# Side-chain swaps in a nanobody against FliL

The target was the flagellar protein FliL from Budvicia aquatica: MNTEGYEHYLLLDLALTASNEELANKVESAIPLIQSSTVNLLTNMNYSDIRSMSVVELRQKLLDEYKKAYEELKMTVTFNDVLISKMVFQ

The starting binder was a nanobody of 124 residues: DVQLVESGGGLVHPGGSLRLSCAASGRTFSTYTMGWFRQAPGKDREFVAAISRSGGRTYYADSVQGRFTISRDNDKNSVYLQMNSLKPEDTAVYYCAASSKILLGSSPEFFDYWGRGTQVTVSS

Computed backbone of the complex, before any changes:
Amino acid sequence: MNTEGYEHYLLLDLALTASNEELANKVESAIPLIQSSTVNLLTNMNYSDIRSMSVVELRQKLLDEYKKAYEELKMTVTFNDVLISKMVFQ
Amino acid sequence: DVQLVESGGGLVHPGGSLRLSCAASGRTFSTYTMGWFRQAPGKDREFVAAISRSGGRTYYADSVQGRFTISRDNDKNSVYLQMNSLKPEDTAVYYCAASSKILLGSSPEFFDYWGRGTQVTVSS
Repeated sequence: MNTEGYEHYLLLDLALTASNEELANKVESAIPLIQSSTVNLLTNMNYSDIRSMSVVELRQKLLDEYKKAYEELKMTVTFNDVLISKMVFQ
Repeated sequence: DVQLVESGGGLVHPGGSLRLSCAASGRTFSTYTMGWFRQAPGKDREFVAAISRSGGRTYYADSVQGRFTISRDNDKNSVYLQMNSLKPEDTAVYYCAASSKILLGSSPEFFDYWGRGTQVTVSS
């Protein structure tokens, strides 16, 4: 993520959960979509807005964005949750 | 549950190579993301590498990128770490770890199962 005239970095450590092995395999196949959706969400937000968010708020926005991406591609959502371990602003 | 046992550690001169192996026991090895971590004396445990459930995605710490290669053999319930161009700063206990989660990051808290570790020493 970048702010006009300055370079800002956000480091996120994320993981996804799934209810069983079959669904987990499908989540793994969709990682490129999940990664691109993460980038799309964050690049459309101001750095200051992201910095002011709680981990809980960011987790929910990520879940909503992933669900939206799946719906646009006519895919059934295969993950249960997204977990955030690390959220580091620079 | 899965139990993990590392092997292949040892003493090697700088510039040398070692191959670590991690054997998993238990049913569903193919359902785990596998990783390697290391811990030098007096330091925090550090991410080294991870490999996805299928083996199709690999991730490396910047400090080992280009020198280390992670791989897995689901038929043998094993994960490997090929370590080339070893440096003294690679000296550590190396731990194999497994996660039931689908990882996009490298945090040790995402890993549920850990081996006992194998010592790697890089010294003249």

The site on FliL combined strand residues, including D13 to T17, L83 and S85, with helical residues, including E21, A24, V27, E28 and I31. The binder's third loop, CDR3, paired its backbone with target L14 and L16 and laid I102, L104 and F110 against largely nonpolar surfaces. CDR1 met target E21, while CDR2 gathered around target E28.

All structures and binding outcomes described here were computed, and none was measured. Residues are numbered sequentially along each chain, without an antibody numbering scheme. Each variant was made from the baseline, the best design up to that point, and compared with it.

## 1. F110M

With F110M, the binder was predicted to bind far less avidly. The phenylalanine ring had rested across target D13, L14, A15, L83 and S85, whereas the methionine variant could not be placed reliably. A slender, flexible chain probably could not replace a broad ring spanning two strands. F110 stayed.

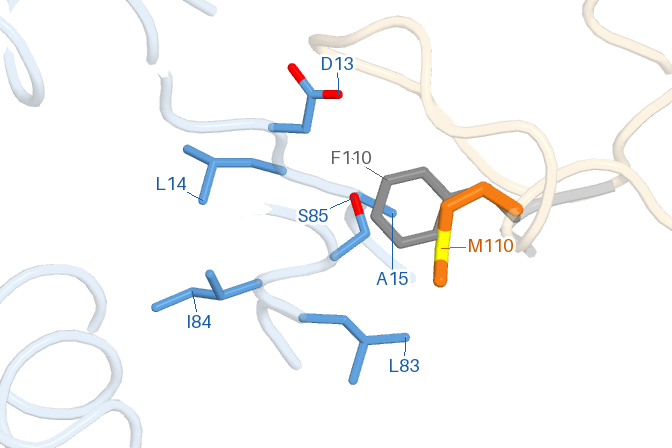
F110M is shown with the old side chain gray, the new one orange, and target residues including D13, L14, L83 and S85 blue. In every panel, a dashed line is a polar contact in that particular model; the text goes by what most predictions agree on, which may be fewer bonds.

## 2. T33E

Following T33E, the binder was expected to bind more tightly, and this became the baseline. T33 in CDR1 had made no lasting contact, and the glutamate sat near target E28, where like charges would ordinarily repel. Binder S54 gained a hydrogen bond to E28 while binder R53 lost its backbone bond to it. These contacts did not readily explain the gain.

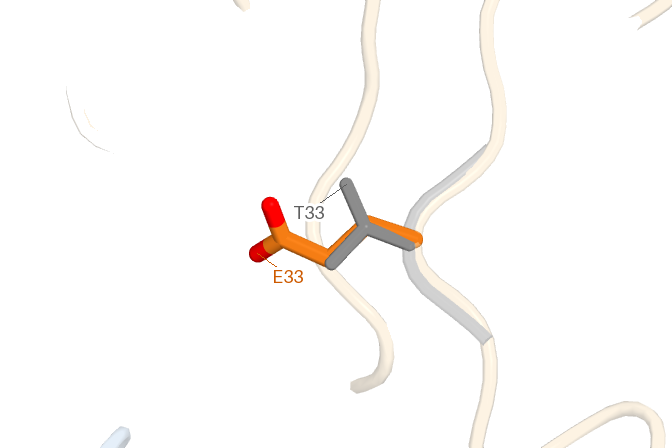
T33E is shown with no target residue near enough to be drawn.

## 3. R57V

For the R57V variant, the modelled interface bound worse. Arginine had reached from CDR2 to lie against target I31, but valine only grazed target E28. The short, branched side chain apparently lacked the reach to cover that nonpolar spot on the helix, and the swap was dropped.

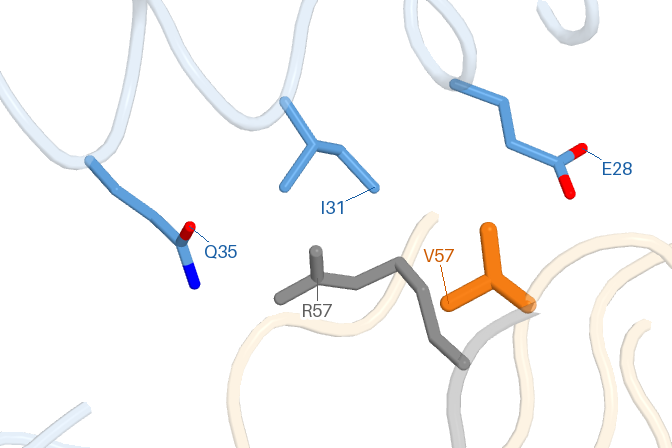
R57V is shown beside target E28, I31 and Q35.

## 4. S107F

For the S107F variant, the predicted strength of binding shrank sharply. S107 in CDR3 had hydrogen-bonded to target D13 and S85 through its hydroxyl, and to D13 through its backbone. With phenylalanine, no dependable complex emerged, suggesting that a large ring suited this polar spot poorly. Serine was retained.

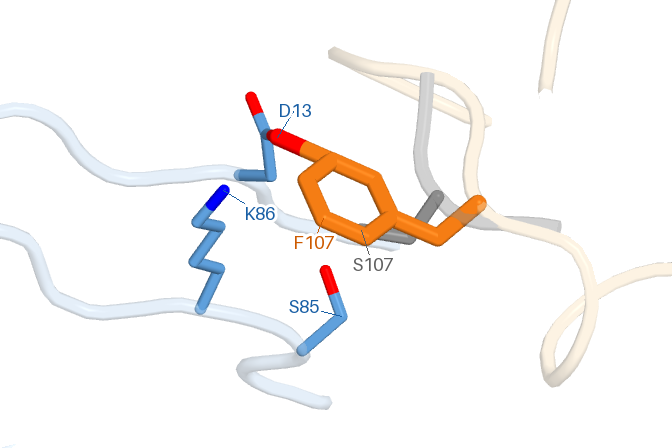
S107F appears with target D13, S85 and K86.

## 5. T31N

The T31N variant was classified as neutral for predicted affinity. Both side chains at this CDR1 position leaned on target E21, and the asparagine amide added a hydrogen bond to it. That bond may only have replaced one with water. The baseline did not change.

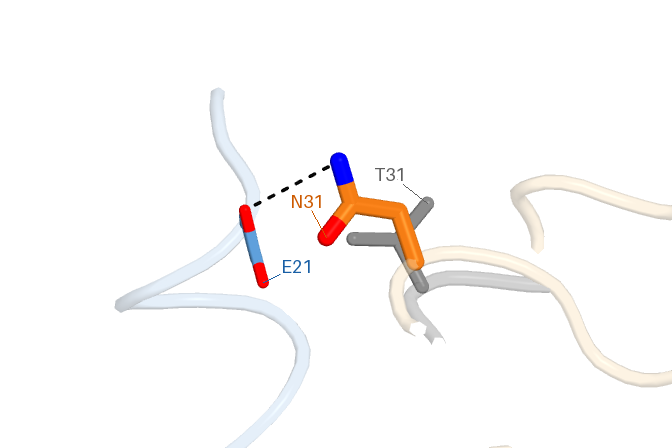
T31N is shown next to target E21.

## 6. S30N, S54P and G105S

Calculations indicated that S30N, S54P and G105S together were roughly neutral toward complex formation. In CDR3, S105 kept the backbone pairing with target L14 and added hydrogen bonds to target D13 and the L14 backbone.

However, binder position 30 lost its faint touch on target E21, and proline removed the bond from position 54 to target E28. Binder R53 also lost its salt bridge to E28, and binder S107 its backbone bond to D13. Gains and losses may have cancelled, and none of the swaps was kept.

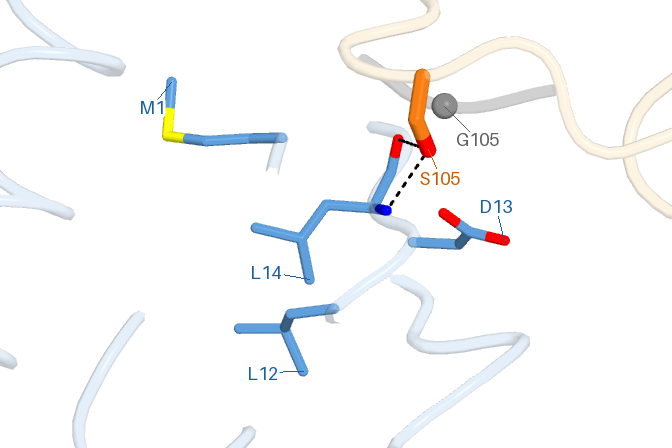
G105S is shown among target M1, L12, D13 and L14.

## 7. I102L

With I102L, the binder was predicted to bind less avidly. Leucine preserved the CDR3 backbone bond to target L16, but its side chain left L16 and met target E28. Binder R53 gained bonds to target A24 and N25, while binder S54 lost its bond to E28. Isoleucine, which stayed, probably fitted better between strand and helix because it branches nearer the backbone.

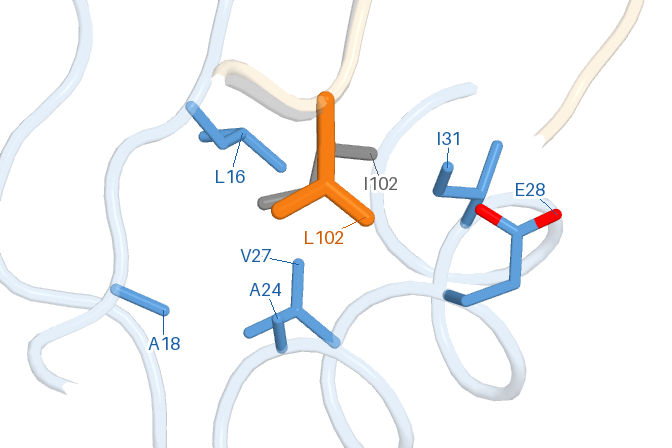
I102L appears with target L16, A24, V27, E28 and I31.

## 8. S54N, K101R and S107P

Following S54N, K101R and S107P, the binder was expected to bind less tightly, so the set was discarded. Binder N54 no longer hydrogen-bonded to target E28, while R101 lay against target A15 and L83 as lysine had. Proline, lacking both a hydroxyl and a backbone NH, touched target D13 and S85 without bonding to them. The lost bonds were a plausible cause, though no swap was isolated.

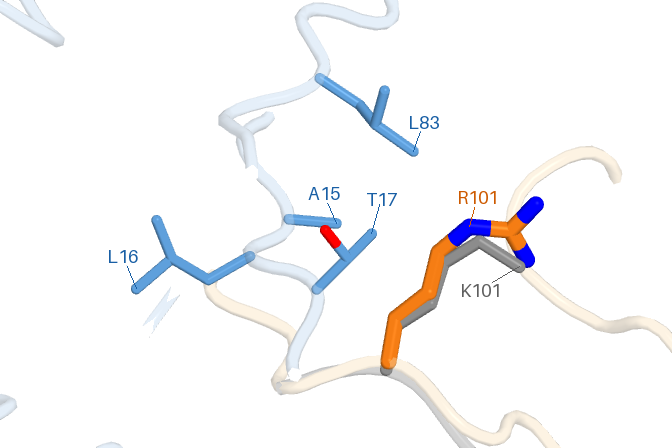
K101R is shown beside target A15, L16, T17 and L83.

## 9. S54R, R57Y and K101W

For the variant with S54R, R57Y and K101W, the modelled interface bound far worse. The original residues had bonded to target E28, covered target I31 and rested on target A15 and L83, respectively. Their three bulky replacements left the binder's placement uncertain, so the fault could not be assigned. The baseline stood.

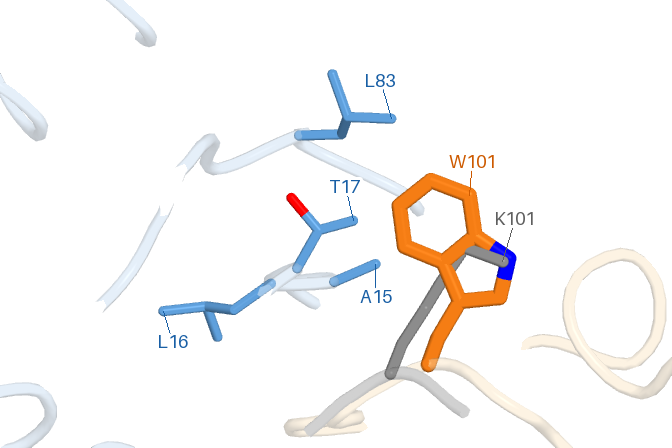
K101W appears with target A15, L16, T17 and L83.

## 10. T31I, S52V and S107P

For the variant with T31I, S52V and S107P, the predicted strength of binding shrank. The binder's new isoleucine still touched target E21. Valine at target E28 and proline at target D13 and S85 each replaced hydrogen bonds with simple packing, and binder R57 shifted from target I31 to P32. Proline at 107 was now common to two setbacks, which suggested a cause without proving it. The set was dropped.

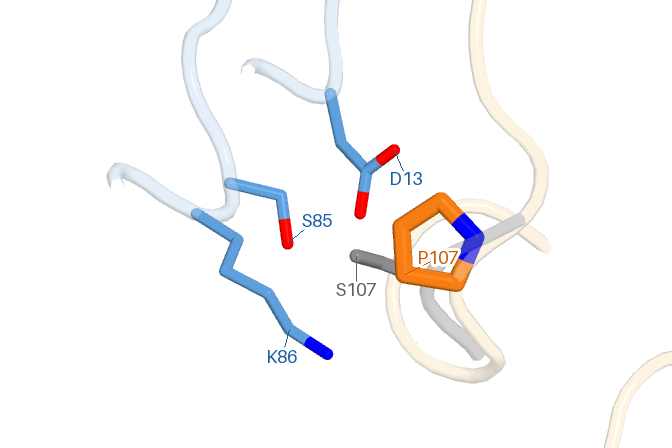
S107P is shown with target D13, S85 and K86.

## 11. S107Y

The S107Y variant was classified as strongly reducing predicted affinity and was set aside. Serine had bonded to target D13 and S85, but tyrosine gave no trustworthy arrangement of the complex. Although tyrosine also carries a hydroxyl, its ring probably held that group too far out to serve the same purpose.

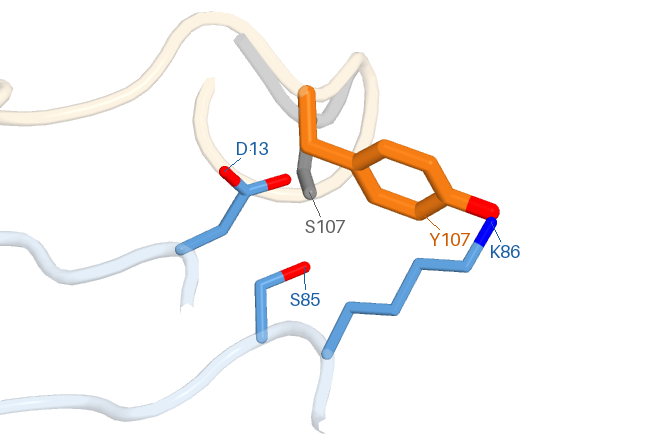
S107Y appears beside target D13, S85 and K86.

## 12. L103W

Calculations indicated that L103W strongly disfavored complex formation. Binder L103 had only brushed target L14 and A15, yet the tryptophan variant found no convincing position. Such light contacts did not explain the loss, though the large indole may have disturbed CDR3 between I102 and L104, both of which paired with the target backbone. Leucine stayed.

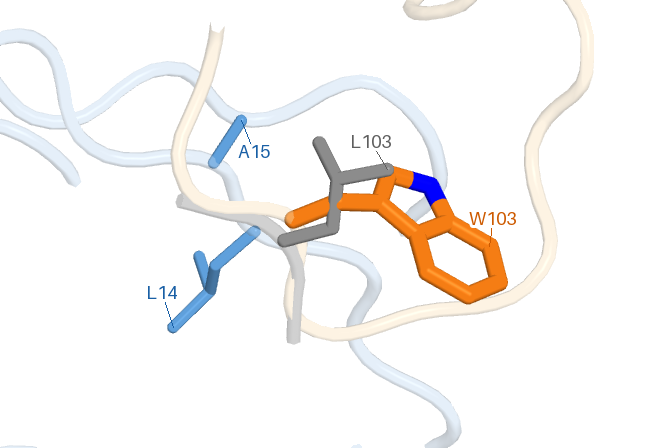
L103W is shown next to target L14 and A15.

## 13. T31N, S99T and P108A

With T31N, S99T and P108A, the binder was predicted to bind more avidly, and all three entered the baseline. Binder N31 rested on target E21 as threonine had, and neighbouring S30 gained a hydrogen bond to E21. CDR3 positions 99 and 108 made no lasting target contact before or after. Since T31N alone had been neutral, the gain presumably needed at least one CDR3 swap, perhaps acting through loop shape.

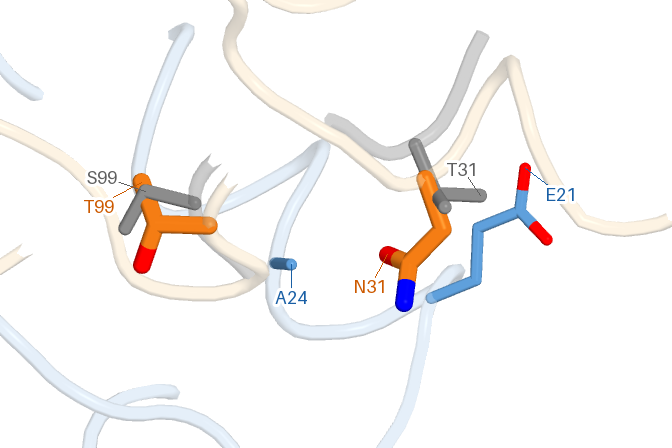
T31N and S99T are shown with target E21 and A24.

## 14. S107Y

Following S107Y on the updated baseline, the binder was expected to bind far less tightly. Tyrosine touched and hydrogen-bonded to target D13, but serine's bond to target S85 and its backbone bond to D13 were gone. Binder G105 also lost its backbone pairing with target L14, suggesting that the ring pried the loop from the strand. The swap was rejected.

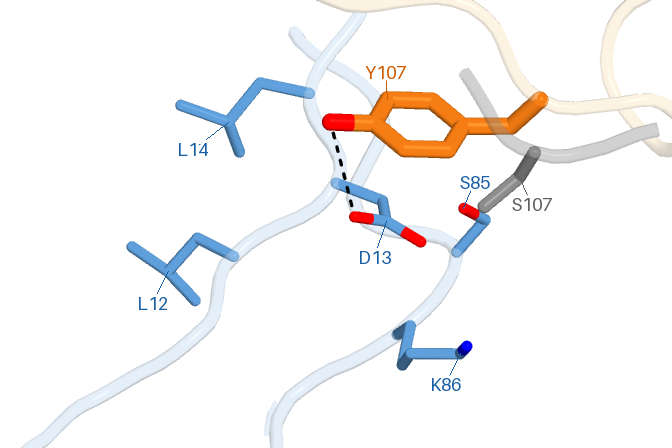
S107Y appears among target L12, D13, L14, S85 and K86.

## 15. S52V, S106T and F110Y

For the variant with S52V, S106T and F110Y, the modelled interface bound better, and the three swaps were carried forward. Binder Y110 kept the packing of phenylalanine and added hydrogen bonds to the backbones of target D13, L14 and S85 and the side chains of D13 and S85. Binder T106 formed a backbone bond to D13, which serine had only skimmed.

Meanwhile, binder positions 52 and 54 lost their hydrogen bonds to target E28, R53 lost its salt bridge there, and K101 left target A15. The new CDR3 bonds plausibly outweighed these losses, although no single swap could be credited.

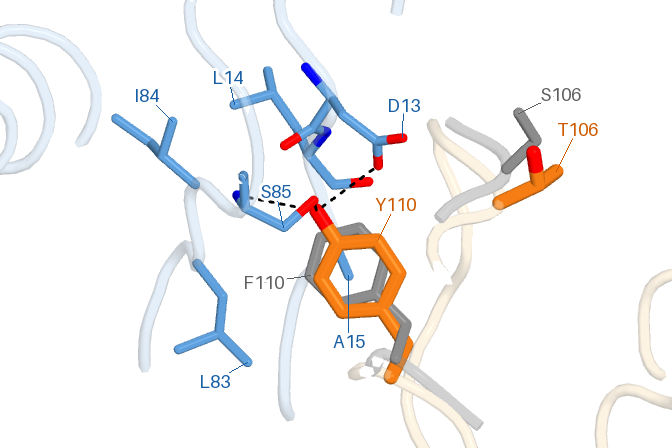
F110Y and S106T are shown with target D13, L14, A15, L83 and S85.

## 16. N31G, L104R and S107E

For the variant with N31G, L104R and S107E, the predicted strength of binding shrank greatly, and the baseline was kept. No reliable complex was obtained. Glycine removed the side chain that had met target E21, arginine put charge where leucine had covered target L14 and I31, and glutamate risked repelling target D13. Any of these could have contributed.

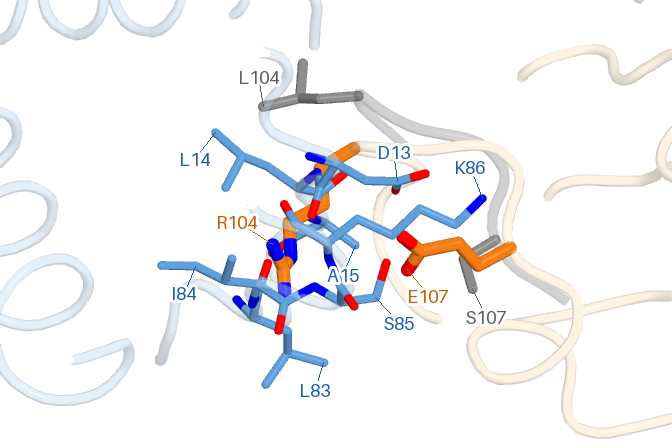
L104R and S107E are laid onto the earlier design's pose, near target D13, L14, S85 and K86.

## 17. S30F, N31K and I102M

The variant with S30F, N31K and I102M was classified as strongly reducing predicted affinity and was discarded. Binder S30 and N31 had engaged target E21, while I102 had nestled among target L16, T17, A24, V27 and I31. The new contacts could not be established. Loss of the serine hydroxyl and a poorer fit by flexible methionine were both possible causes.

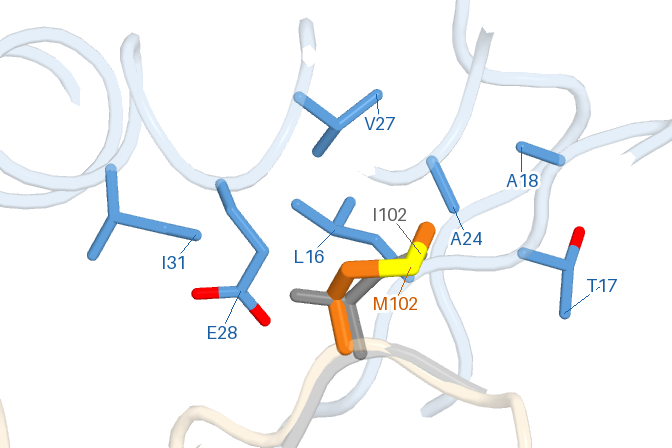
I102M appears with target L16, T17, A24, V27 and I31.

## 18. V52H

Calculations indicated that V52H disfavored complex formation. Valine in CDR2 had scarcely reached target E28, whereas histidine pressed against it and formed a hydrogen bond. Binder S54 also regained its bond to E28, but binder R57 lost its salt bridge there. The added bonds apparently did not repay the loss of that charge pair, and valine stayed.

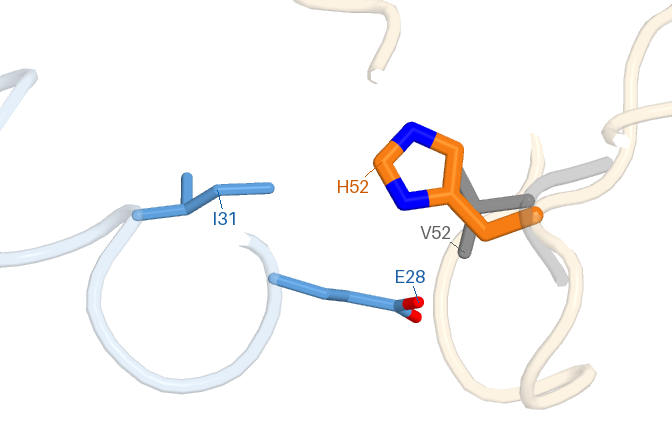
V52H is shown beside target E28 and I31.

## 19. S30F, E33W and S107R

With S30F, E33W and S107R, the binder was predicted to bind far less avidly. Binder S30 had bonded to target E21, E33 had sat near target E28, and the S107 backbone had bonded to target D13. The variant had no well-defined placement and was dropped. Arginine could in principle pair with D13, but added bulk at any of the three positions may have prevented a fit.

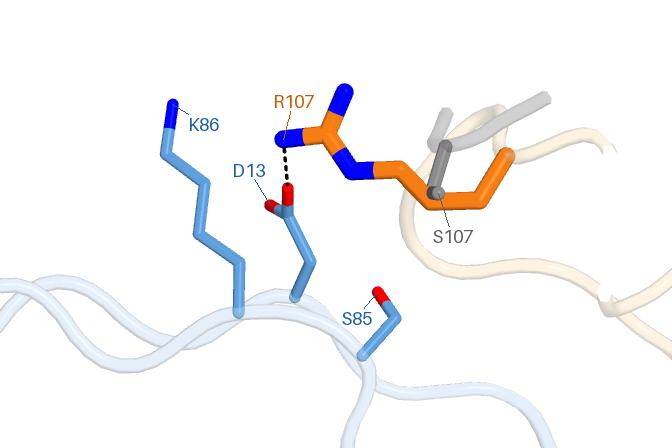
S107R appears with target D13, S85 and K86.

## The final design and what the target favors

The best design was variant 15, which carried T31N, T33E, S52V, S99T, S106T, P108A and F110Y and was predicted to bind far better than the start, with a confidently modelled interface.

Its sequence was: DVQLVESGGGLVHPGGSLRLSCAASGRTFSNYEMGWFRQAPGKDREFVAAIVRSGGRTYYADSVQGRFTISRDNDKNSVYLQMNSLKPEDTAVYYCAATSKILLGTSAEYFDYWGRGTQVTVSS

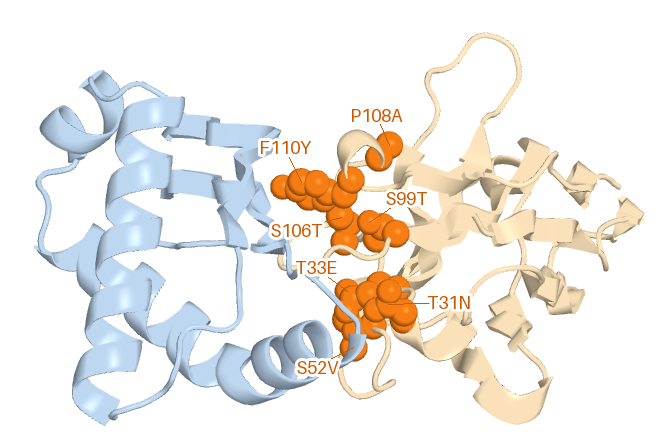
The final complex is shown with the target pale blue, the binder pale orange, and side chains that differ from the start as orange spheres.

The predictions favored an interface carried by CDR3, with the backbones of I102, L104 and G105 paired to target L16 and L14, and those of T106 and S107 bonded to target D13. They favored isoleucine at 102 between strand and helix, and an aromatic ring at 110, where tyrosine also offered hydrogen bonds. The best design kept a nonpolar leucine at 104 and a small serine at 107.

On the helical side, the predictions favored the long, positive side chain of binder R57, which reached target E28 and I31, and were consistent with small polar residues at 30 and 31 beside target E21. They also preferred glutamate to threonine at 33, for unclear reasons.

The swaps to avoid, by these predictions, were large rings at binder positions 103 and 107, methionine at 110, leucine at 102, valine at 57 and histidine at 52. Proline or charge at 107 and charge at 104 were also suspect, though tested only alongside other swaps. Extra hydrogen bonds alone did not ensure better predicted binding, so new polar groups are best added where they preserve the existing packing, charge pairing and backbone bonds.